# Mutating an antibody Fv against a DUF4345 domain-containing protein

The target, a DUF4345 domain-containing protein from Actinomycetes: MTSNERALVATLAALGALPVASGLRGIMAGPSAVPGGSTANASVDSEYRFVNTFWLAAGMGLWWSLLAPAERATTTRSVLALAGAGGVPRLLSWRSTGRPHPVFQAATVLELVGMPATLAWHNSVFPVGGRRLRSR

The starting Fv, with its heavy chain (HC) and light chain (LC) each numbered sequentially: VH: EVQLVESGGGLVQPGGSLRLSCAASGFTFSNYDMNWVRQAPGKGLEWVGQIESKAYSYTTHYAESVKGRFTISRDDSKNSLYLQMNSLKTEDTAVYYCARVHYTDGSLEYWGQGTTVTVSS VL: DIVMTQTPLSLSVTPGQPASISCKSSQSLLDSDGDNGLNWVLQKPGQSPQRLIYEASNRASGVPDRFSGSGSGTDFTLKISRVEAEDVGVYYCMQDYANPTFGQGTKLEIK

Folding the sequences together gives this model.
């Protein structure tokens, strides 16, 4: 792997830890473990644990894509794009219910700014059609 | 499993023409730049040319020794790479290899078995 | 074109002994990311060429760790710590910084 490729893959592996850890916590502990949160009714608790199953799978899917980064680049981009898109619902919540705990303010920034920046970096390392010769 | 299989080699007289094919399998062919490399009998490796992937508009590049005489093309729907050789000379006698360019580092990662072209009176 | 010069052009080695091959380029192969566009290719007798080393020092998949590449810019070295009978063949350096060019090749034989 090139130096830039190693840096990108290491960054993506670290980013994957967030959905794996928070997804598993959400499944196992439910919404009452959310920073700044409180107990939810049974319906919200049930939906929250269900939705976190997909969040966990996204993190594991990201890690799986890194086992063959060039061949699985579409999976990597898809996970980053979905995570970035998730920032929009966070803004809707902020507008509707007010300022969330600082952890979710940071998540919003990571998703709306960090994910597009990471996608741009990923496209520079794994462009569609491969990397051109340096002299071109 | 990535495979590259060249074909179309043979005996041809100087001034003649020949078209080589390279059949690719086991990967998304349209994503990769492809090279032709040749080896004259008892000699070293010589790069012939490259065709870039679809994303780079199939741009071609040639060694000076073949420019104007050889044309590289590809058909991504058939997973095939081609080398049209015109105005052949005896010095074009060689084994011709196709090679896949590695997606991120630019090396020649996979090579075919080669096809032999002999240009002789 | 970038000229690649290999030395020696022929090498005869007793099994178990080390071997070293030098490759010099007419221009720097170091890119802005700090990576060198220098490769080592092995062609065993009767076989197609195969990638051995890429980016000057990274072993291709399946290449034994007794092979190592080093160098940067214009001067590069391939080393085999202990030559084995299966290592016979012709070793080429190749640059991919620009339109590829190969060194003349170094024939490795067992004495």
């Amino acid at each position: 792997m090139t130096s830039n490729e190693r840096a990108l893959v290491a960054t993506l592996a670290a980013l994957g830890a967030l959905p794996v850890a928070s997804g598993l916590r959400g499944i196992m502990a439910g919404p009452s473990a959310v920073p700044g949160g409180s107990t939810a009714n049974a319906s919200v608790d049930s939906e929250y644990r269900f939705v976190n199953t997909f969040w966990l799978a996204a993190g594991m899917g990201l890690w799986w894509s890194l086992l063959a980064p060039a061949e699985r680049a579409t999976t990597t981009r898809s996970v980053l794009a979905l995570a970035g898109a998730g920032g929009v619902p966070r803004l809707l919540s902020w507008r509707s219910t007010g300022r969330p705990h600082p952890v979710f303010q940071a998540a919003t920034v990571l998703e709306l700014v960090g994910m597009p920046a990471t996608l741009a970096w990923h496209n520079s390392v794994f462009p569609v059609g491969g990397r051109r010769l340096r002299s071109r | 499993e990535v495979q590259l299989v060249e074909s179309g080699g043979g005996l041809v007289q100087p001034g003649g023409s020949l078209r080589l094919s390279c059949a690719a399998s086991g990967f998304t062919f349209s994503n990769y730049d492809m090279n032709w490399v040749r080896q004259a009998p008892g000699k070293g490796l010589e790069w012939v040319g490259q065709i870039e992937s679809k994303a780079y508009s199939y741009t071609t590049h040639y060694a000076e020794s073949v420019k104007g005489r050889f044309t590289i093309s590809r058909d991504d729907s058939k997973n095939s790479l081609y080398l049209q050789m015109n105005s052949l000379k005896t010095e074009d006698t060689a084994v011709y290899y196709c090679a896949r360019v590695h997606y991120t580092d630019g090396s020649l990662e996979y090579w075919g078995q080669g096809t032999t072209v002999t240009v002789s009176s | 074109d970038i000229v690649m010069t290999q030395t020696p052009l022929s090498l005869s080695v007793t099994p178990g002994q080390p071997a070293s091959i030098s490759c010099k380029s007419s221009q720097s192969l170091l890119d802005s990311d700090g990576d060198n566009g220098l490769n080592w290719v092995l062609q065993k007798p009767g076989q197609s060429p195969q990638r051995l080393i890429y980016e000057a020092s990274n072993r291709a998949s399946g290449v034994p760790d007794r092979f190592s590449g080093s160098g940067s810019g214009t001067d590069f070295t391939l080393k085999i710590s202990r030559v084995e009978a299966e290592d016979v063949g012709v070793y080429y350096c190749m640059q991919d910084y620009a339109n590829p060019t190969f060194g003349q090749g170094t024939k490795l034989e067992i004495k």

All the structures and binding outcomes here come from computation, and none has been measured.

## Design 1: HC Tyr56Asn/HC His102Ser/LC Asp96Tyr

HC Tyr56, in CDR-H2, lies against the target's Gly130 and Arg132 and hydrogen-bonds to the Gly130 backbone. HC His102, in CDR-H3, has no stable contact, while LC Asp96, in CDR-L3, forms a salt bridge with target Arg134.

After these mutations, the binder is predicted to hold the target more tightly than the start does, and it becomes the working design. HC Asn56 hydrogen-bonds to target Arg132 and the Gly129 backbone, HC Ser102 stays out of contact, and LC Tyr96 only grazes target Leu133 and Arg134. Elsewhere, LC Asp35 gains a salt bridge to target Arg131, while some HC contacts lapse. A compact amide may suit this glycine-rich loop, but no single mutation can take the credit.

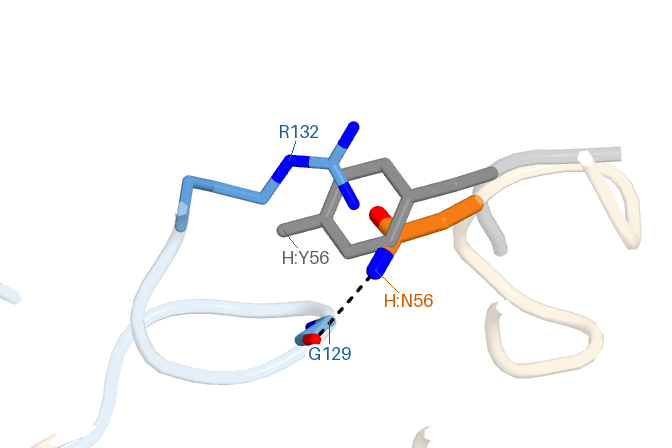
HC Tyr56Asn near target Gly129 and Arg132, with the old binder laid onto the new pose, the old side chain gray, the new one orange and target residues blue. These views use one predicted model apiece and draw its polar contacts as dashes; the text counts only contacts that most of the models share.

## Design 2: HC Asp105Tyr

HC Asp105, in CDR-H3, makes only glancing contact with target Arg131 and Arg134.

Tyrosine here makes predicted binding weaker and is not kept. It rests against target Thr2 and hydrogen-bonds to Glu5, but among other shifts, HC Thr104 leaves target Phe126 and LC Glu55 loses its salt bridge to target Arg134. The new contacts probably do not repay those losses and the removal of a negative charge near arginines.

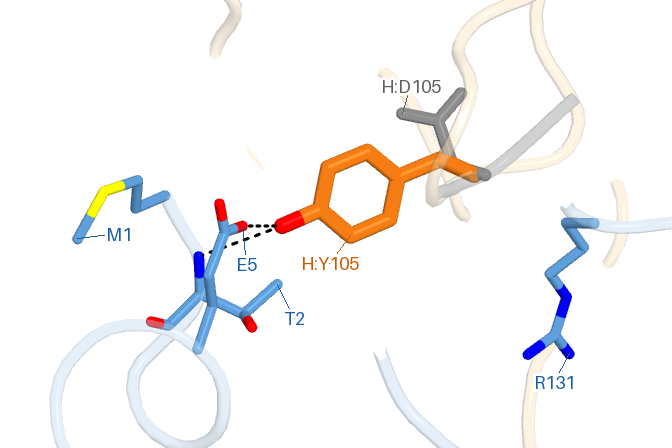
HC Asp105Tyr with target Met1, Thr2, Glu5 and Arg131.

## Design 3: LC Asn36Asp

LC Asn36 sits in CDR-L1 without any lasting contact with the target.

Our model suggests that aspartate here does not affect recognition, so the working design stands. The new side chain makes no stable contact either, and its charge is presumably too remote to help.

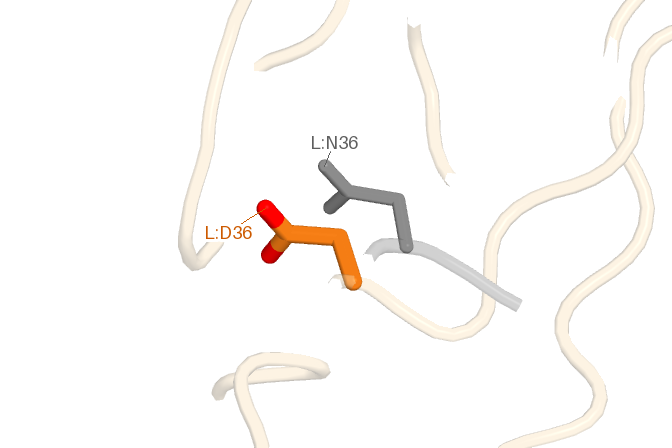
LC Asn36Asp, with no target residue near enough to draw.

## Design 4: LC Tyr96Val

LC Tyr96, carried over from Design 1, brushes target Leu133 and Arg134.

The modelled interaction suffers with valine, so tyrosine stays. The variant cannot be placed reliably on the target, and the light contacts of tyrosine do not explain the drop. The ring may help support the surrounding loops.

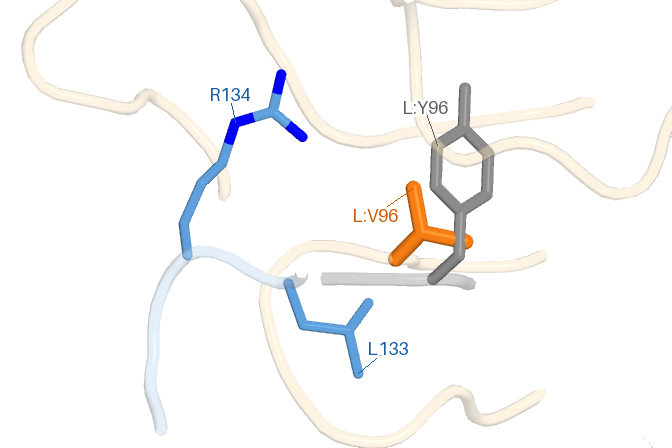
LC Tyr96Val beside target Leu133 and Arg134.

## Design 5: HC Thr104Tyr

HC Thr104, in CDR-H3, sits against the ring of target Phe126.

The tyrosine variant is expected to bind far less tightly than the working design and is set aside. No dependable pose emerges, so its contacts are unknown. A plausible reading is that a site that fits threonine has too little room for a large aromatic side chain.

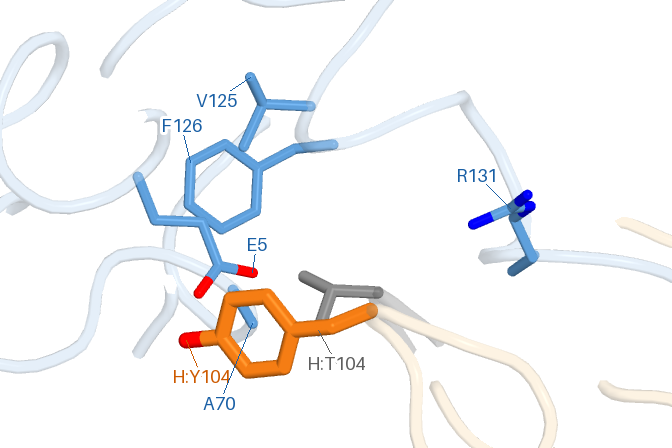
HC Thr104Tyr among target Glu5, Ala70, Val125, Phe126 and Arg131.

## Design 6: HC Tyr32Phe/HC Tyr103Asp/HC Gly106Leu

HC Tyr32, in CDR-H1, touches and hydrogen-bonds to target Glu71. In CDR-H3, HC Tyr103 nestles among target Ala70, Phe126, Pro127, Gly129 and Gly130, and hydrogen-bonds to the backbone of Pro127, Gly129 and Arg131. HC Gly106 just reaches target Arg131.

With these mutations, the binder's computed hold is far looser than that of the working design, and its placement is uncertain. None is kept. Losing the well-surrounded HC Tyr103 ring is a likely cause, although the missing hydroxyl at HC 32 and the added bulk at HC 106 could also contribute.

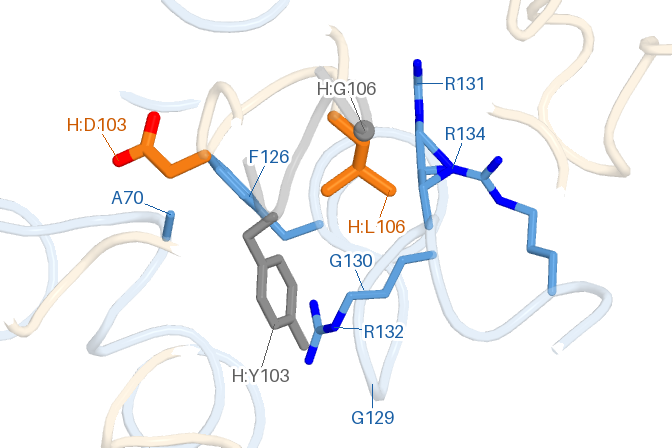
HC Tyr103Asp/HC Gly106Leu with target Ala70, Phe126, Gly129, Gly130, Arg131, Arg132 and Arg134.

## Design 7: HC Thr28Ser/HC Ser53Ile/LC Asp31Ser

HC Thr28, in CDR-H1, hydrogen-bonds to target Glu71, and HC Ser53, in CDR-H2, skims target Gly129. LC Asp31, in CDR-L1, forms salt bridges with target Arg131 and Arg134.

Together the mutations make predicted binding much weaker, leave no trustworthy pose and are discarded. Serine cannot replace the charge of LC Asp31, and isoleucine may crowd the target loop, but this design cannot separate the effects.

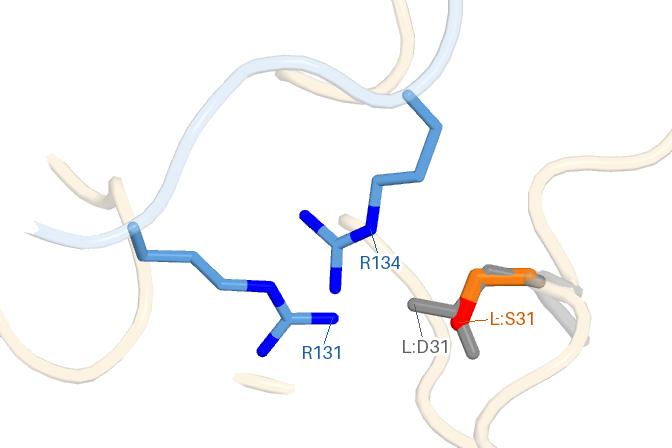
LC Asp31Ser near target Arg131 and Arg134, with the variant laid onto the earlier design's pose.

## Design 8: HC Asp33Thr

HC Asp33, in CDR-H1, has only marginal contact with target Gly129 and Arg132.

Our model suggests that threonine enhances recognition, and it joins the working design. HC Thr33 has no steady contact itself. Around it, HC Ser53 gains a hydrogen bond to the target's Gly129 backbone and LC Tyr96 settles against target Arg134, while HC Glu52 and LC Asp35 lose salt bridges. The benefit is probably indirect, perhaps because a neutral residue sits more comfortably near backbone carbonyls.

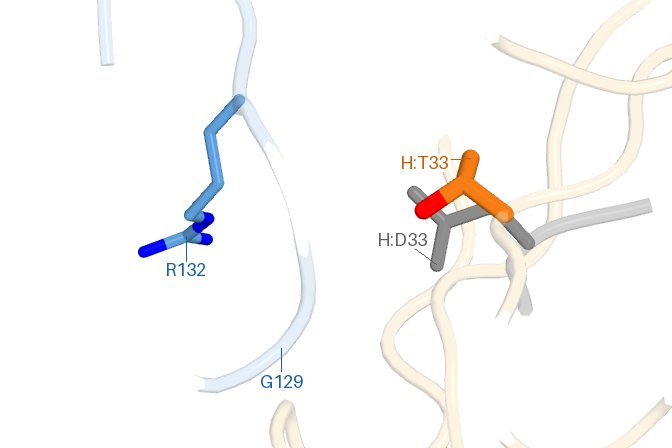
HC Asp33Thr with target Gly129 and Arg132.

## Design 9: HC Asp105Glu/HC Gly106Glu/LC Ala98Leu

HC Asp105 now hydrogen-bonds through its backbone to target Arg134. HC Gly106 grazes target Arg131, and LC Ala98, in CDR-L3, grazes target Leu133 and Ser135.

The predicted interaction suffers badly, and the working design stands. HC Glu106 forms salt bridges with target Arg131 and Arg134, but HC Glu105 comes close to the like-charged target Glu5, and LC Glu55 loses its bridge to target Arg134. LC Leu98 makes only faint contact. Repulsion and the loss of a flexible glycine may outweigh the new charge pairs.

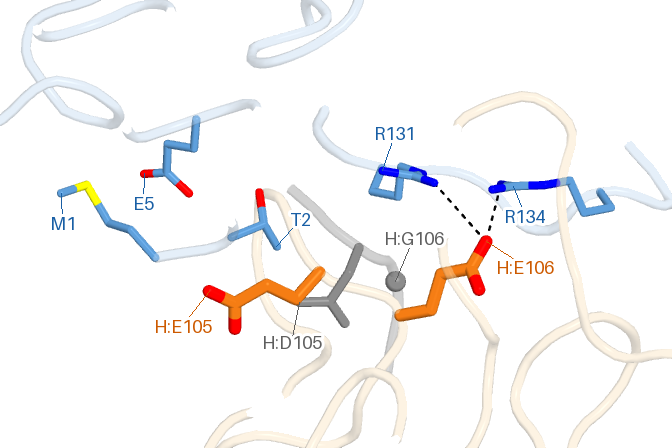
HC Asp105Glu/HC Gly106Glu with target Met1, Thr2, Glu5, Arg131 and Arg134.

## Design 10: HC Asn31Val

HC Asn31, in CDR-H1, lightly touches target Ala70, Glu71 and Gly129.

The valine variant is computed to bind more tightly and becomes the working design. HC Val31 and HC Thr28 now both press against target Glu71, which lies in a helix. HC Glu52 regains its salt bridge to target Arg136, though LC Tyr96 eases off target Arg134. Glutamate has a nonpolar stretch below its charged tip, and valine probably fits against it better than asparagine does.

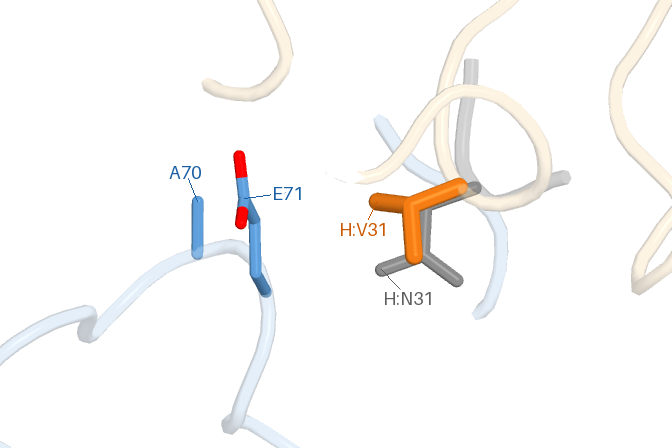
HC Asn31Val beside target Ala70 and Glu71.

## Design 11: HC Val101Phe/HC Gly106His/LC Tyr97Glu

HC Val101 and HC Gly106, both in CDR-H3, lie just within reach of target Arg131. LC Tyr97, in CDR-L3, rests against target Arg134.

After these mutations, the binder is predicted to hold on far more loosely, with no reliable pose, and none is carried forward. The new rings may crowd target Arg131, while glutamate removes an aromatic surface beside Arg134. HC Gly106 is again replaced alongside other residues, so its own role remains uncertain.

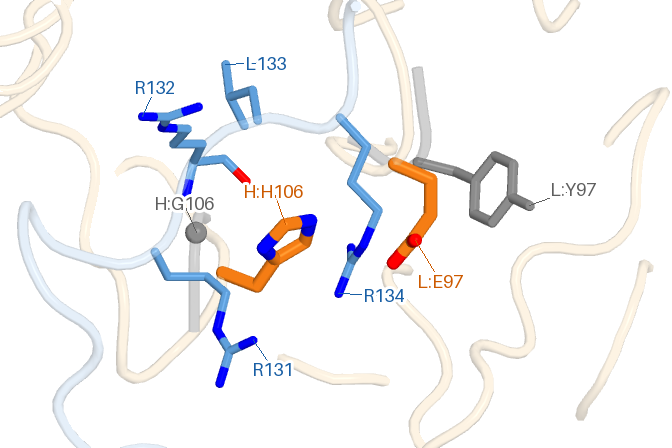
LC Tyr97Glu/HC Gly106His near target Arg131, Arg132, Leu133 and Arg134, with the variant laid onto the earlier design's pose.

## Design 12: HC Thr104Leu

HC Thr104 now contacts target Val125 and Phe126, and its backbone hydrogen-bonds to target Arg131.

Leucine makes modelled binding weaker, so threonine stays. HC Leu104 keeps only the Phe126 contact, and HC Ser53 loses its hydrogen bond to target Gly129, although the LC gains some contacts. Together with the larger drop for tyrosine, this suggests a site that tolerates extra bulk poorly.

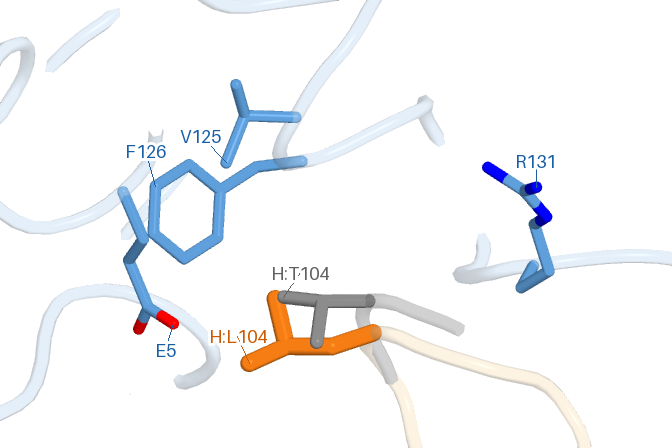
HC Thr104Leu with target Glu5, Val125, Phe126 and Arg131.

## Design 13: HC Glu52Gln

HC Glu52, in CDR-H2, lies along target Arg132 and forms salt bridges with it and Arg136.

Our model suggests that glutamine leaves recognition about the same, and the working design keeps glutamate. HC Gln52 loses the bridges and only brushes target Arg132. These charge pairs may be worth little overall, as often happens where water competes for them.

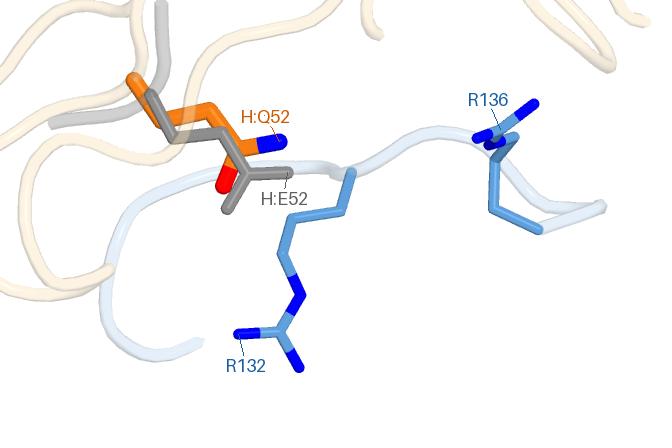
HC Glu52Gln beside target Arg132 and Arg136.

## Design 14: HC Glu52Gln/HC Thr59Glu/LC Tyr54Gln

HC Glu52 pairs with target Arg132 and Arg136, while HC Thr59, also in CDR-H2, just reaches Arg136. LC Tyr54, in the framework, skims target Met1 and Thr2.

The computed interaction is essentially unaffected, and the mutations are not adopted. HC Glu59 takes over the salt bridges that HC Gln52 gives up, and LC Gln54 stays peripheral. This resembles compensation, but Design 13 suggests there is little loss to compensate for.

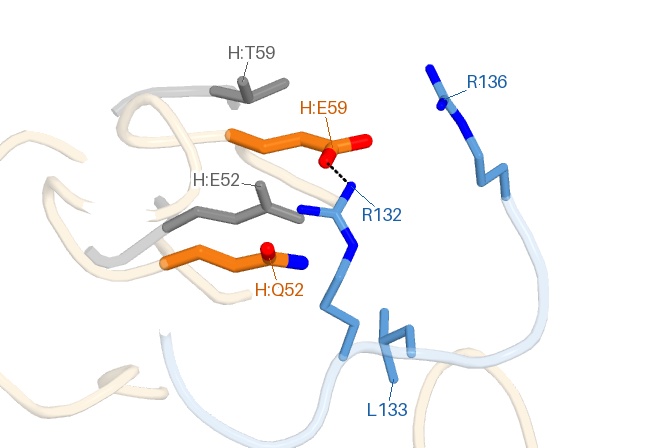
HC Glu52Gln/HC Thr59Glu with target Arg132, Leu133 and Arg136.

## Design 15: HC Leu108Trp

HC Leu108, in CDR-H3, makes no persistent contact with the target.

The tryptophan variant is expected to bind about as tightly as the working design, so leucine remains. HC Trp108 also stays clear of the target, which probably explains why its bulk is tolerated. The salt bridge from HC Glu52 to target Arg136 lapses, again without evident cost.

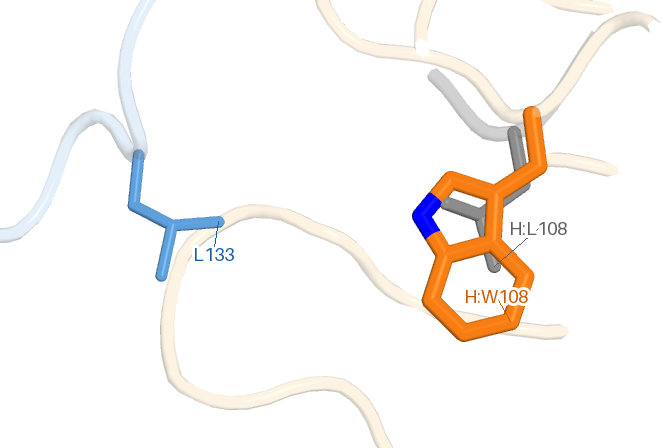
HC Leu108Trp with target Leu133.

## Design 16: HC Phe27Trp/HC Ser53Lys/LC Ala98Leu

HC Phe27, in CDR-H1, grazes target Glu71, HC Ser53 hydrogen-bonds to the target's Gly129 backbone, and LC Ala98 lightly touches target Ser135.

After these mutations, the predicted hold is far looser, so the working design stands. The variant has no convincing pose. Lysine may be too large for HC 53, as isoleucine may be in Design 7, but LC Ala98Leu also appears in Design 9, and neither change is tested alone.

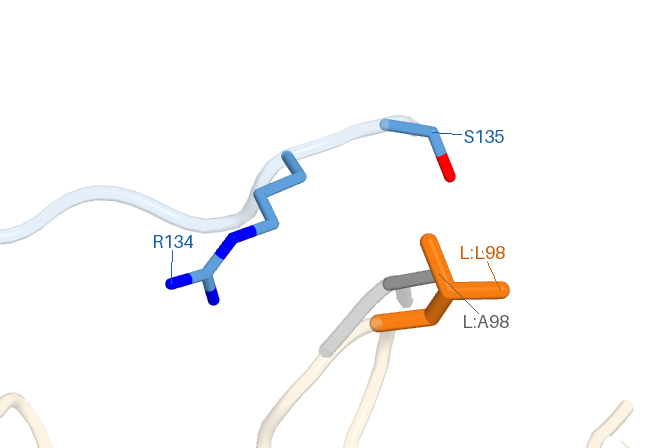
LC Ala98Leu beside target Arg134 and Ser135.

## Design 17: HC Asn56Ser

HC Asn56 sits against target Gly129 and Arg132 and hydrogen-bonds to the Gly129 backbone.

Serine makes no real difference to predicted binding, and asparagine is retained. HC Ser56 only skims those residues, while HC Ser53 loses its bond to target Gly129 and HC Glu52 its bridge to target Arg136. The asparagine contacts therefore seem dispensable, which cautions against crediting them for the gain in Design 1.

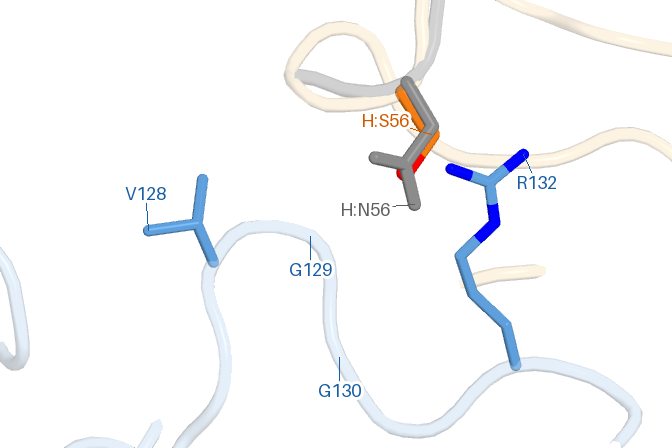
HC Asn56Ser with target Val128, Gly129, Gly130 and Arg132.

## The final design and what the target wants

The best design overall is Design 10, which carries HC Asn31Val/HC Asp33Thr/HC Tyr56Asn/HC His102Ser/LC Asp96Tyr. It is predicted to bind far better than the start, with moderate confidence in the modelled interface.

Its sequence: VH: EVQLVESGGGLVQPGGSLRLSCAASGFTFSVYTMNWVRQAPGKGLEWVGQIESKANSYTTHYAESVKGRFTISRDDSKNSLYLQMNSLKTEDTAVYYCARVSYTDGSLEYWGQGTTVTVSS VL: DIVMTQTPLSLSVTPGQPASISCKSSQSLLDSDGDNGLNWVLQKPGQSPQRLIYEASNRASGVPDRFSGSGSGTDFTLKISRVEAEDVGVYYCMQYYANPTFGQGTKLEIK

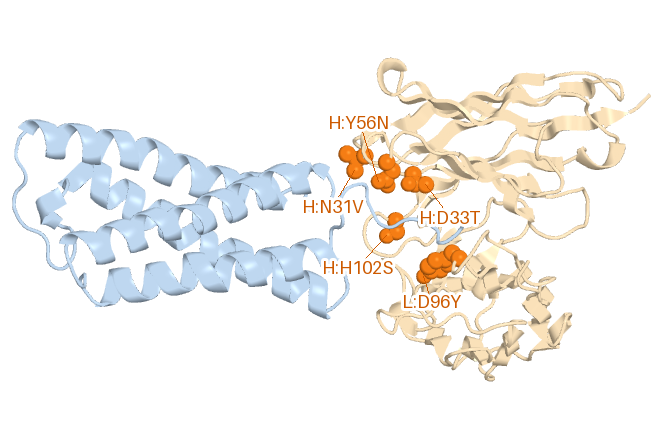
The final complex, with the target pale blue, the binder pale orange and the side chains that differ from the start as orange spheres.

The predictions favor a binder that grips the target's loop from Phe126 to Arg136, along with the patch around Ala70 and Glu71. At the center, they favor tyrosine at HC 103, which combines ring packing with hydrogen bonds to the target backbone, and a compact threonine at HC 104. Target Glu71 is met by hydrogen bonds from HC Thr28 and HC Tyr32 and by a small nonpolar valine at HC 31. Near target Gly129, neutral threonine is preferred to aspartate at HC 33, a small serine appears to suit HC 53, and either asparagine or serine serves at HC 56.

Target Arg131 and Arg134 are met by the acids LC Asp33 and LC Asp31 and by the ring of LC Tyr97, though no design isolates their contributions. Nearby, tyrosine is preferred to valine at LC 96. Despite all these arginines, negative charge is not rewarded everywhere: adding it at LC 36 or removing it at HC 52 changes little.

The predictions argue against larger side chains at HC 104 and tyrosine in place of HC Asp105. Less certainly, because the evidence comes from combined mutations, they also argue against enlarging HC Ser53 or HC Gly106, placing an acid beside target Glu5, and giving up HC Tyr103, LC Tyr97 or LC Asp31.